# Minibinder variants against a Tol-Pal system-associated acyl-CoA thioesterase

The target is the Tol-Pal system-associated acyl-CoA thioesterase from Burkholderiales.

Target sequence: MTVVPPRSLRSLPPEGAAAPSGGRAAPGAFQLPVRVYWEDTDAGGIVFYANYLKFFERARTEWLRAAGVEQQRLREDTGLMFVVADTQLRYLAPARLDDLLTITVEPQPAGRASLAVRQRALRGDTLLAEGEIRIGCVRAQDLKPQRLPDTVQAAISAATTP

Starting binder: GPVSFAEVVELLLEVARGYPRDSAEALLAVLAEVRRRYGDQYDAEVEVPSPDPDVADYVIRVRRLDPPQ

Predicted starting complex, target first:
């Protein structure tokens, strides 16, 4: 694996610069507002890039809940749980203390034993981070992949657009 | 036992606090520690897609490895 050292995050473009393609949520995408707190930042009030992964996870949990899929209940009723199988985070710009972010969840095509989403962290029209996440459905007992129950698939499909 | 993705995220955050934020050193340290502690369960890598050193645009990938049969 070849690793190229990243540039300093403090040299990011000035606020108000035009966002790259995808600087706003897709129409109808699930959205969660997230206020940046001190716990999310370093001493200078800048969000650690890995904290976007926590914001994304929170948004996925709320997206599933809005679709009627409560993960603890799913586990109790079926013995199934969701695990992150693959995540890719593209970091573009920092968030700062007291920023109000919009965290999106955009379902993507996936297999029978998985969910896939694209997620964005936005400050207004500015894209700060973007993720591609694949989530496996597994037996909680041994983490073996299992097919999503049809009721879960139906609930998620029905909730993808108002 | 199996390590959750949430535990990997907490490790990423723990390592990053030991370095100046937004530095190459922090990212390299994070990757090295994920590989050291959890490399039998997760693969991790970083890319910088833009050649412009003034553009903060990098990709972090973390993938759960399948358990051996």
């Amino acid at each position: 694996m070849t690793v190229v050292p990243p540039r300093s995050l403090r040299s990011l473009p000035p606020e108000g610069a035009a966002a790259p393609s995808g600087g706003r949520a897709a129409p109808g995408a699930f959205q969660l507002p997230v206020r940046v707190y001190w716990e999310d930042t370093d001493a200078g009030g800048i969000v650690f890039y890995a904290n976007y992964l926590k914001f994304f996870e929170r948004a996925r949990t709320e997206w599933l809940r809005a679709a009627g899929v409560e993960q603890q209940r799913l586990r109790e009723d079926t013995g199934l749980m969701f695990v992150v199988a693959d995540t890719q985070l593209r970091y573009l710009a920092p968030a700062r203390l007291d920023d109000l972010l919009t965290i999106t969840v955009e379902p993507q095509p996936a297999g029978r034993a998985s969910l896939a989403v694209r997620q964005r962290a936005l400050r207004g029209d500015t894209l700060l981070a973007e993720g591609e996440i694949r989530i496996g459905c597994v037996r909680a007992q041994d983490l073996k992949p299992q097919r999503l129950p049809d009721t879960v698939q139906a609930a998620i499909s029905a909730a993808t657009t108002p | 036992g199996p390590v959750s993705f949430a535990e990997v995220v907490e490790l990423l955050l723990e390592v990053a606090r030991g370095y100046p934020r937004d530095s190459a050193e922090a990212l390299l340290a994070v990757l090295a520690e994920v590989r050291r502690r959890y490399g039998d369960q997760y693969d991790a890598e970083v890319e910088v897609p833009s050649p412009d050193p003034d553009v903060a645009d990098y990709v972090i990938r973390v993938r759960r490895l399948d358990p051996p049969q």

All structures and binding outcomes described here come from computation, not from experiment.

## The helices and their connecting loop

The first candidate changes binder E to I at position 10 and R to Y at position 21, and it ranks lower than its parent, the starting design. In the parent, binder E10 forms a salt bridge with target K54, while binder R21 pairs with target D42 and lies against I46. Removing both charges is a plausible cause, although the candidate cannot be placed reliably and the changes cannot be separated. Neither is kept.

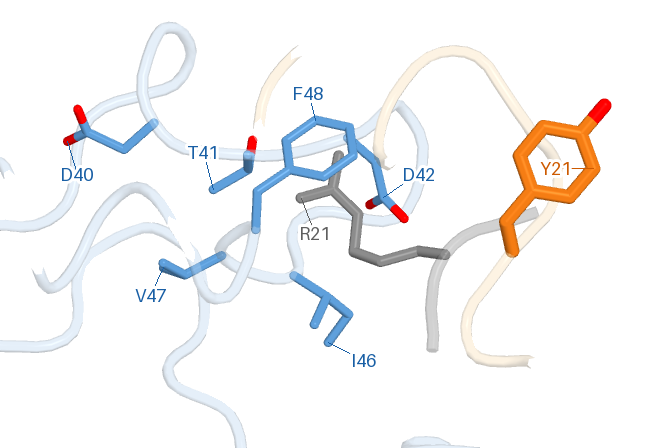
R to Y at binder position 21, overlaid on the parent's pose near target D42, I46 and F48, with the old side chain gray, the new one orange and target residues blue. Here and below, any dashes link polar atoms that lie close in one sampled model; the text goes by what most predictions agree on, which may be fewer bonds.

Changing L to V at position 27 and P to V at position 53 is predicted to be neutral. Binder L27 rests against target P6 and Y49, whereas the shorter valine only grazes Y49. Either residue at position 53 just brushes target R7. The lost packing has no evident net cost, and the parent stays.

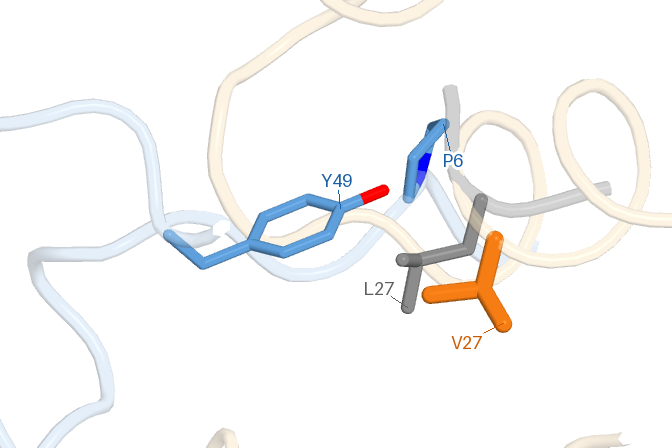
L to V at binder position 27, with target P6 and Y49.

With D to Y at position 22, predicted affinity is essentially unchanged. The aspartate contacts target S8 and hydrogen-bonds to the L9 backbone, while the tyrosine lies against target Y91. Binder R21 also loses its contacts with target D42 and I46. New aromatic packing may offset these losses, but the change is not retained.

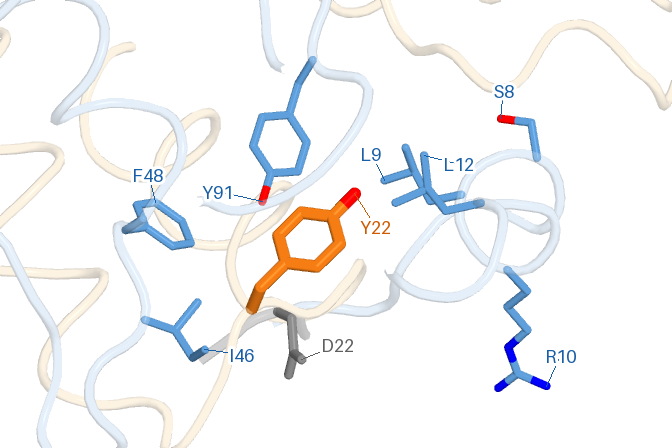
D to Y at binder position 22, with target S8, L9 and Y91.

A candidate carrying R to Y at position 35 ranks level with the parent. The arginine, in the binder's second helix, only skims target M1, and the tyrosine finds no consistent partner. This position appears peripheral, and the arginine stays.

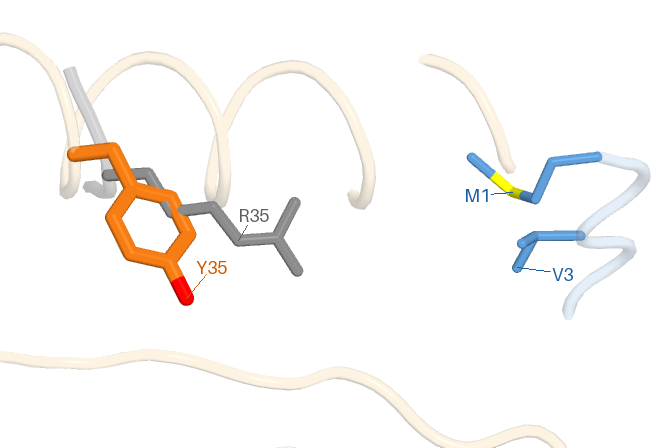
R to Y at binder position 35, with target M1 and V3.

## The pairing strand and the loops

Combining R to M at position 35 with Y to D at position 58 is predicted to impair binding severely. Binder Y58 pairs its backbone with target Y91 and packs among target P6, L9 and Y91. The candidate has no dependable bound structure. Since position 35 tolerates tyrosine, the likelier cause is the exchange of an aromatic ring for a short, charged group in the largely nonpolar surroundings of position 58. Both changes are dropped.

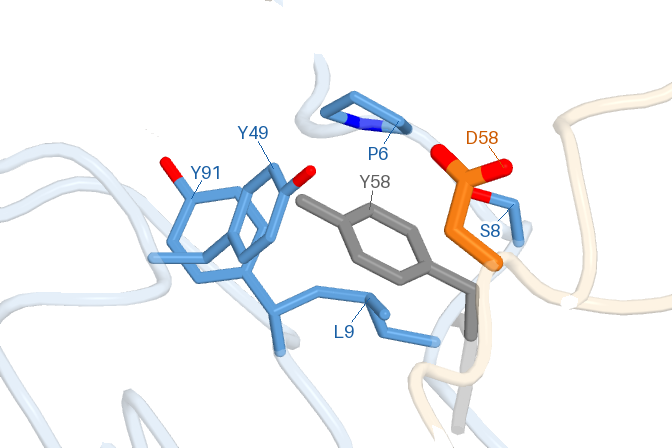
Y to D at binder position 58, with target P6, L9, Y49 and Y91.

The single change of I to K at position 60 scores far below the parent and is discarded. The isoleucine touches target Y49 and makes a backbone hydrogen bond with target L89, midway along the paired strands. With lysine, the binder's placement is uncertain. Burying a charge here would probably be costly.

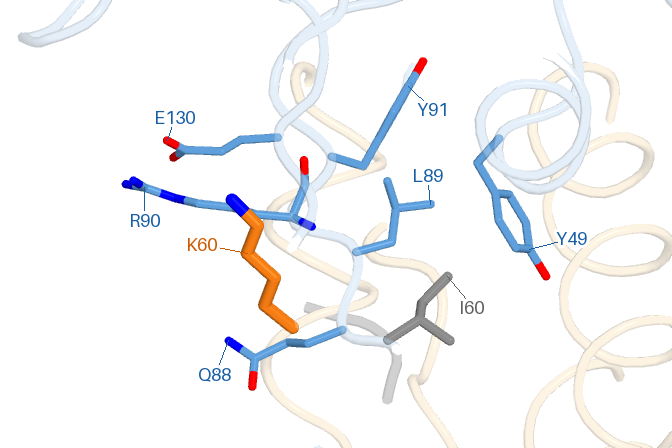
I to K at binder position 60, overlaid on the parent's pose near target Y49 and L89.

Predicted affinity decreases with D to W at position 52 and D to V at position 57. Both aspartates take part in backbone hydrogen bonds to target R7, and binder D57 also forms a salt bridge with target R90 and touches L92. Valine cannot supply that charge pair, which may matter, but neither change is tested alone and the new complex is poorly defined. The parent is retained.

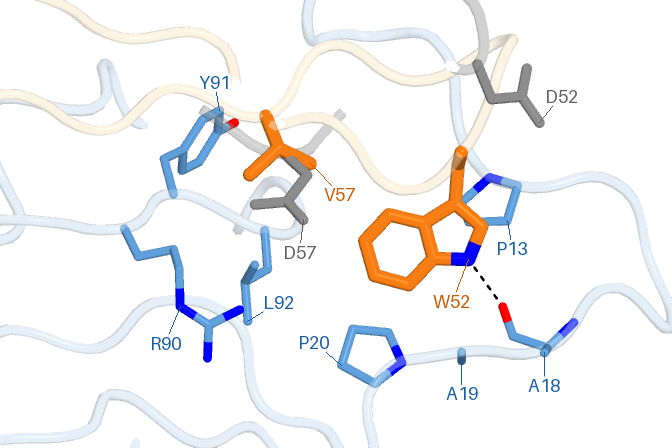
D to V at binder position 57 and D to W at position 52, with target residues including R90, Y91 and L92.

Changing R to P at position 21 and I to L at position 60 is predicted to improve binding. Proline trades the arginine's contacts with target D42 and I46 for packing against target M1 and F48. Leucine preserves the contact with target Y49 and the backbone bond to L89. A stiffer loop or a better-fitting aliphatic side chain could be responsible, and both changes pass into the new parent.

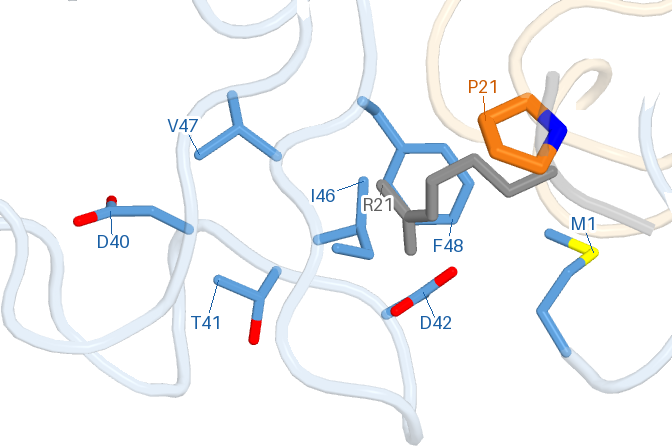
R to P at binder position 21, with target M1, D42, I46 and F48.

The candidate with A to I at position 56 ranks higher and becomes the parent. Alanine touches target L9 in the preceding design, whereas isoleucine lies against target Y91 and L92. The binder also shifts, drawing its P21 away from target F48 and its L60 away from target Y49. The larger hydrophobic group may secure the entrance to the pairing strand well enough to outweigh those losses.

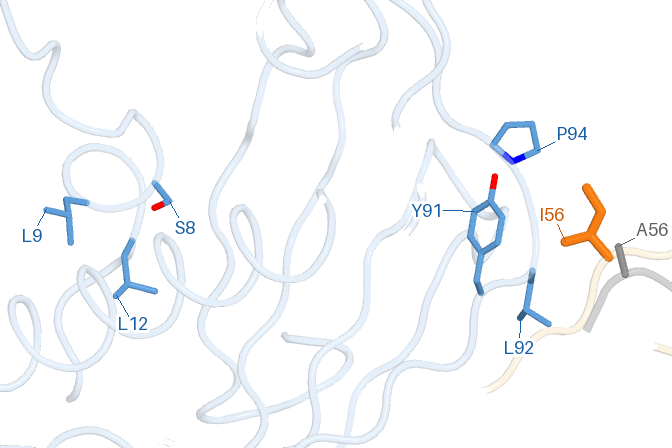
A to I at binder position 56, with target L9, Y91 and L92.

## The hydrophobic face and its borders

Together, A to L at position 26 and L to F at position 60 are predicted to be deleterious. Binder position 26 still only grazes target Y49, and position 60 keeps its backbone bond to target L89, so the contacts do not explain the decline. The ring may be too bulky, though this pair cannot establish that. Neither change is carried forward.

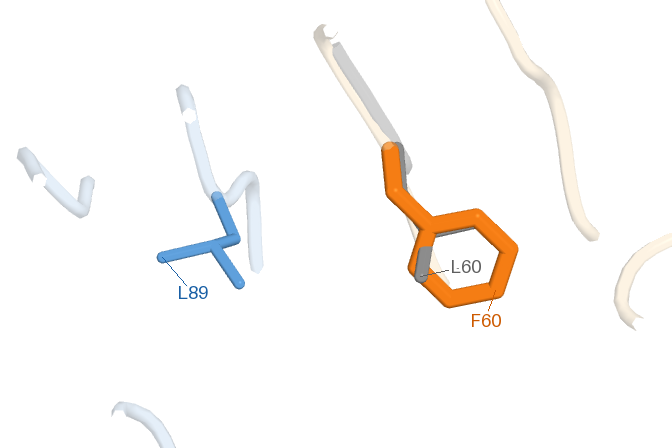
L to F at binder position 60 beside target L89, with the parent overlaid on the candidate's pose.

Predicted affinity decreases sharply with F to L at position 5. From the binder's first helix, phenylalanine reaches target L53, V84 and T87, while leucine reaches only V84 and T87. The larger ring appears necessary to span the space between the target's helix and strand, and it is retained.

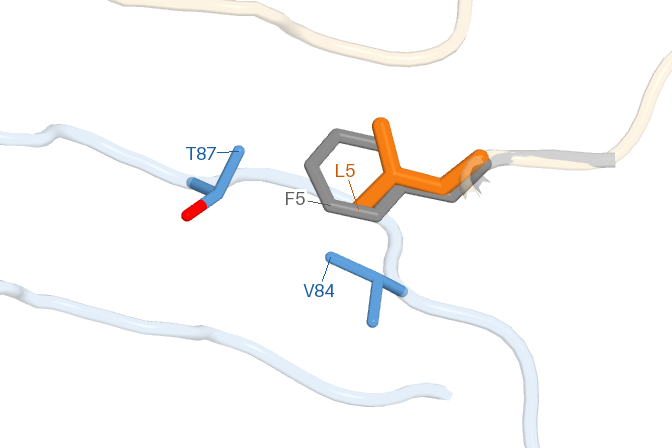
F to L at binder position 5 beside target V84 and T87, with the parent overlaid on the candidate's pose.

A change of P to K at position 21 scores below the parent. The proline at this stage only brushes target D42 and I46, whereas lysine packs against target D42 and F48. Contacts alone therefore do not account for the result. Proline, which stays, may instead help by restricting the loop's shape.

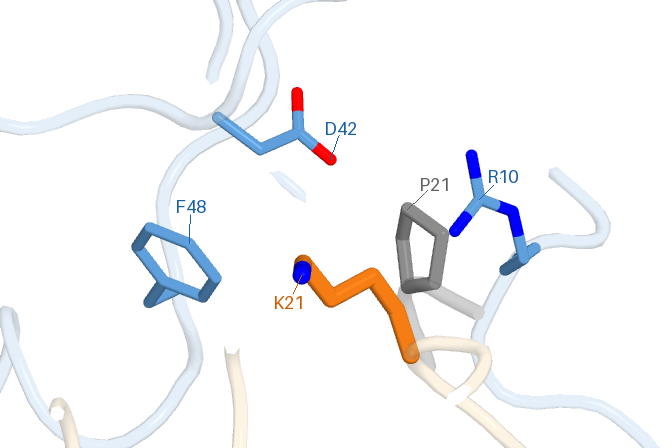
P to K at binder position 21 near target R10, D42 and F48, with the parent overlaid on the candidate's pose.

Pairing L to N at position 60 with R to W at position 64 ranks far lower. In the parent, binder L60 and R64 make backbone bonds to target L89 and A85, respectively, but the candidate yields no trustworthy arrangement. A polar residue at position 60 is suspect, given the lysine result, although tryptophan may contribute. The parent stands.

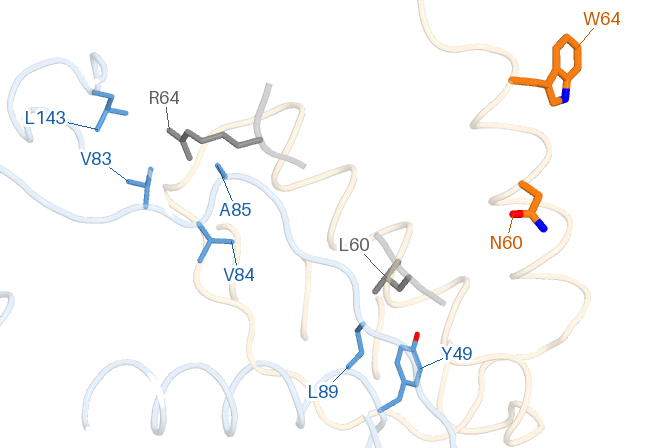
R to W at binder position 64 and L to N at position 60, overlaid on the parent's pose near target Y49, A85 and L89.

With L to F at position 27, predicted affinity increases. Leucine contacts only target Y49 in this parent, while phenylalanine reaches both Y49 and Y91, suggesting that a broad ring suits this aromatic patch. Binder A26 gains a backbone hydrogen bond to target Y49. Binder P21 settles against target D42 and F48 as binder A16 leaves F48. This candidate becomes the parent.

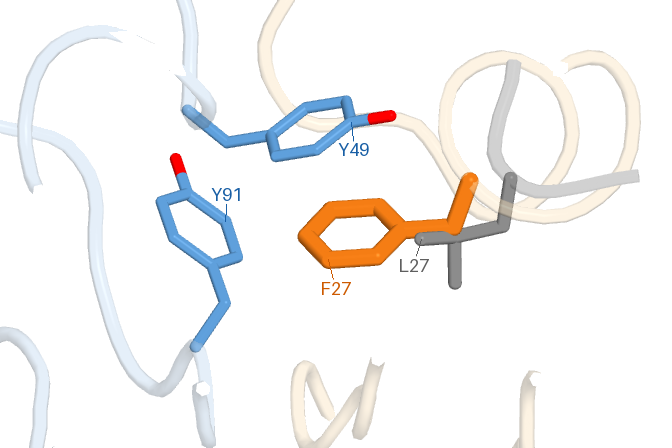
L to F at binder position 27 beside target Y49 and Y91, with the preceding binder overlaid on the candidate's pose.

## The strand, second helix and C-terminal tail

Changing F to L at position 27 and R to D at position 61 is predicted to be strongly deleterious. Leucine gives up target Y91, and aspartate loses the arginine's salt bridge with target D86, only skimming T87 and Q88. The binder shifts, separating its A26 from target Y49. The drop is larger than reversing position 27 alone would suggest, so an acidic residue near target D86 probably adds to it. Both changes are rejected.

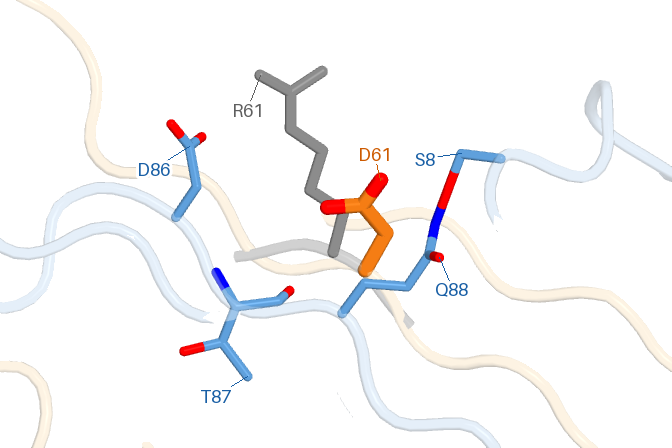
R to D at binder position 61, with target D86, T87 and Q88.

The change of R to Y at position 63 is predicted to be neutral and is not adopted. Both side chains lie against target D86, and new contacts from binder E47 and V59 to target R10 bring no net advantage. Unlike binder R61, R63 has no salt bridge to lose, which may explain the tolerance.

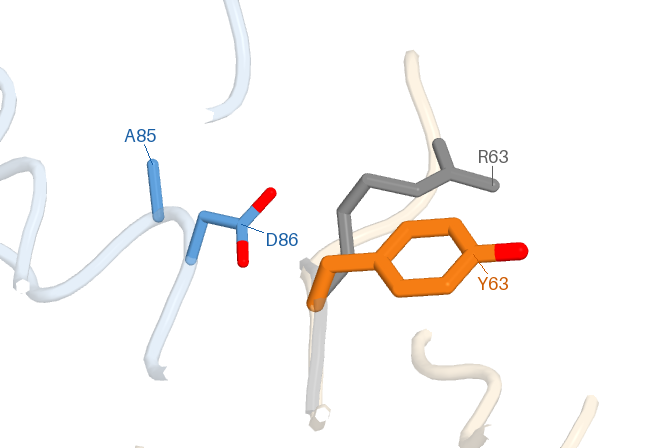
R to Y at binder position 63, with target A85 and D86.

A candidate with L to Y at position 60 scores far below the parent. Tyrosine keeps the backbone bond to target L89 and adds contact with target Y49, but the binder moves and its A26 loses both packing and hydrogen bonding to Y49. The ring may displace the second helix from the target, consistent with the earlier candidate bearing phenylalanine here. Leucine is kept.

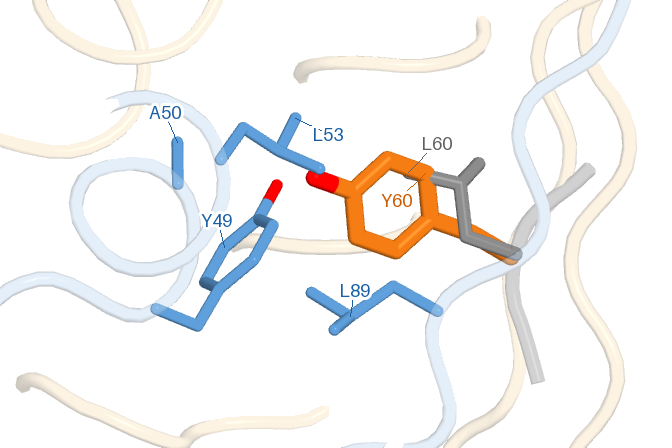
L to Y at binder position 60, with target Y49, A50, L53 and L89.

Combining V to G at position 30 with P to V at position 67 is predicted to be beneficial, and both are kept. Position 30 grazes target Y49 before and after. Binder P67 has no consistent partner, whereas V67 rests on target A85 and binder P68 now meets target P145. Binder L12 loses target A50, and binder A26 loses its hydrogen bond to target Y49. The tail's added packing may outweigh these losses, though the glycine's effect is not isolated.

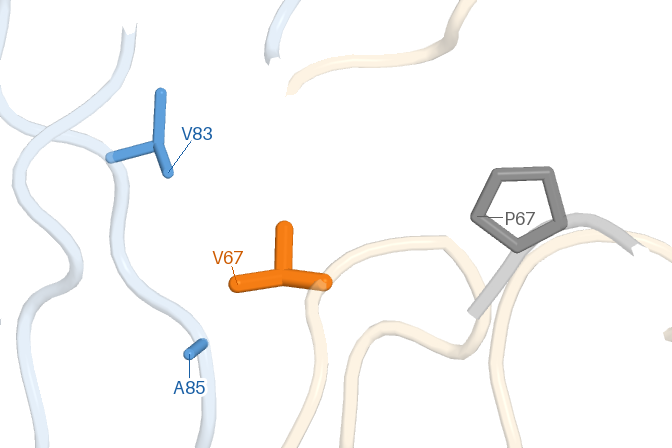
P to V at binder position 67 near target V83 and A85, with the preceding binder overlaid on the candidate's pose.

## The whole interface

This last candidate is the best overall, ranking far above the start with a confidently predicted interface. It carries P21, F27, G30, I56, L60 and V67.

Final binder: GPVSFAEVVELLLEVARGYPPDSAEAFLAGLAEVRRRYGDQYDAEVEVPSPDPDVIDYVLRVRRLDVPQ

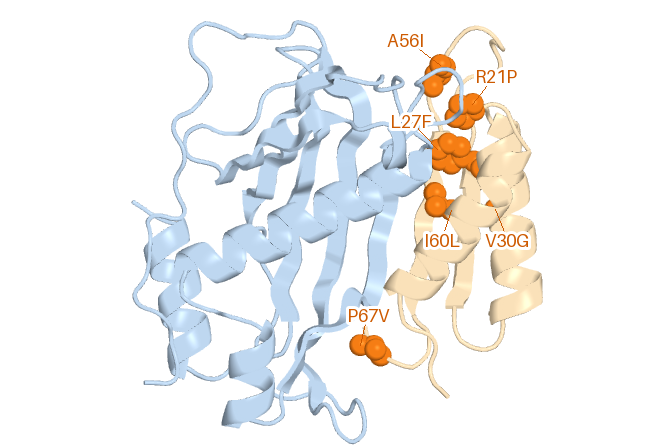
The final complex, with the target pale blue, the binder pale orange and side chains that differ from the start as orange spheres.

The predictions favor a binder strand whose Y58, L60, V62 and R64 pair through their backbones with target Y91, L89, T87 and A85. Position 60 does best with a medium-sized aliphatic side chain. Around this strand, they favor phenylalanine at binder position 5 against target V84 and T87, an aromatic ring at 27 against target Y49 and Y91, and a branched hydrophobic residue at 56 against target Y91 and L92. Proline is preferred to lysine at binder position 21, and a tail reaching target A85 and P145 may help. Complementary charges border the interface, with binder E10, D57 and R61 meeting target K54, R90 and D86.

The predictions disfavor charged or bulky aromatic residues at binder position 60 and a smaller side chain at 5. On the less certain evidence of paired changes, they also argue against asparagine at 60, acidic residues at 58 or 61, and removal of the bordering salt bridges.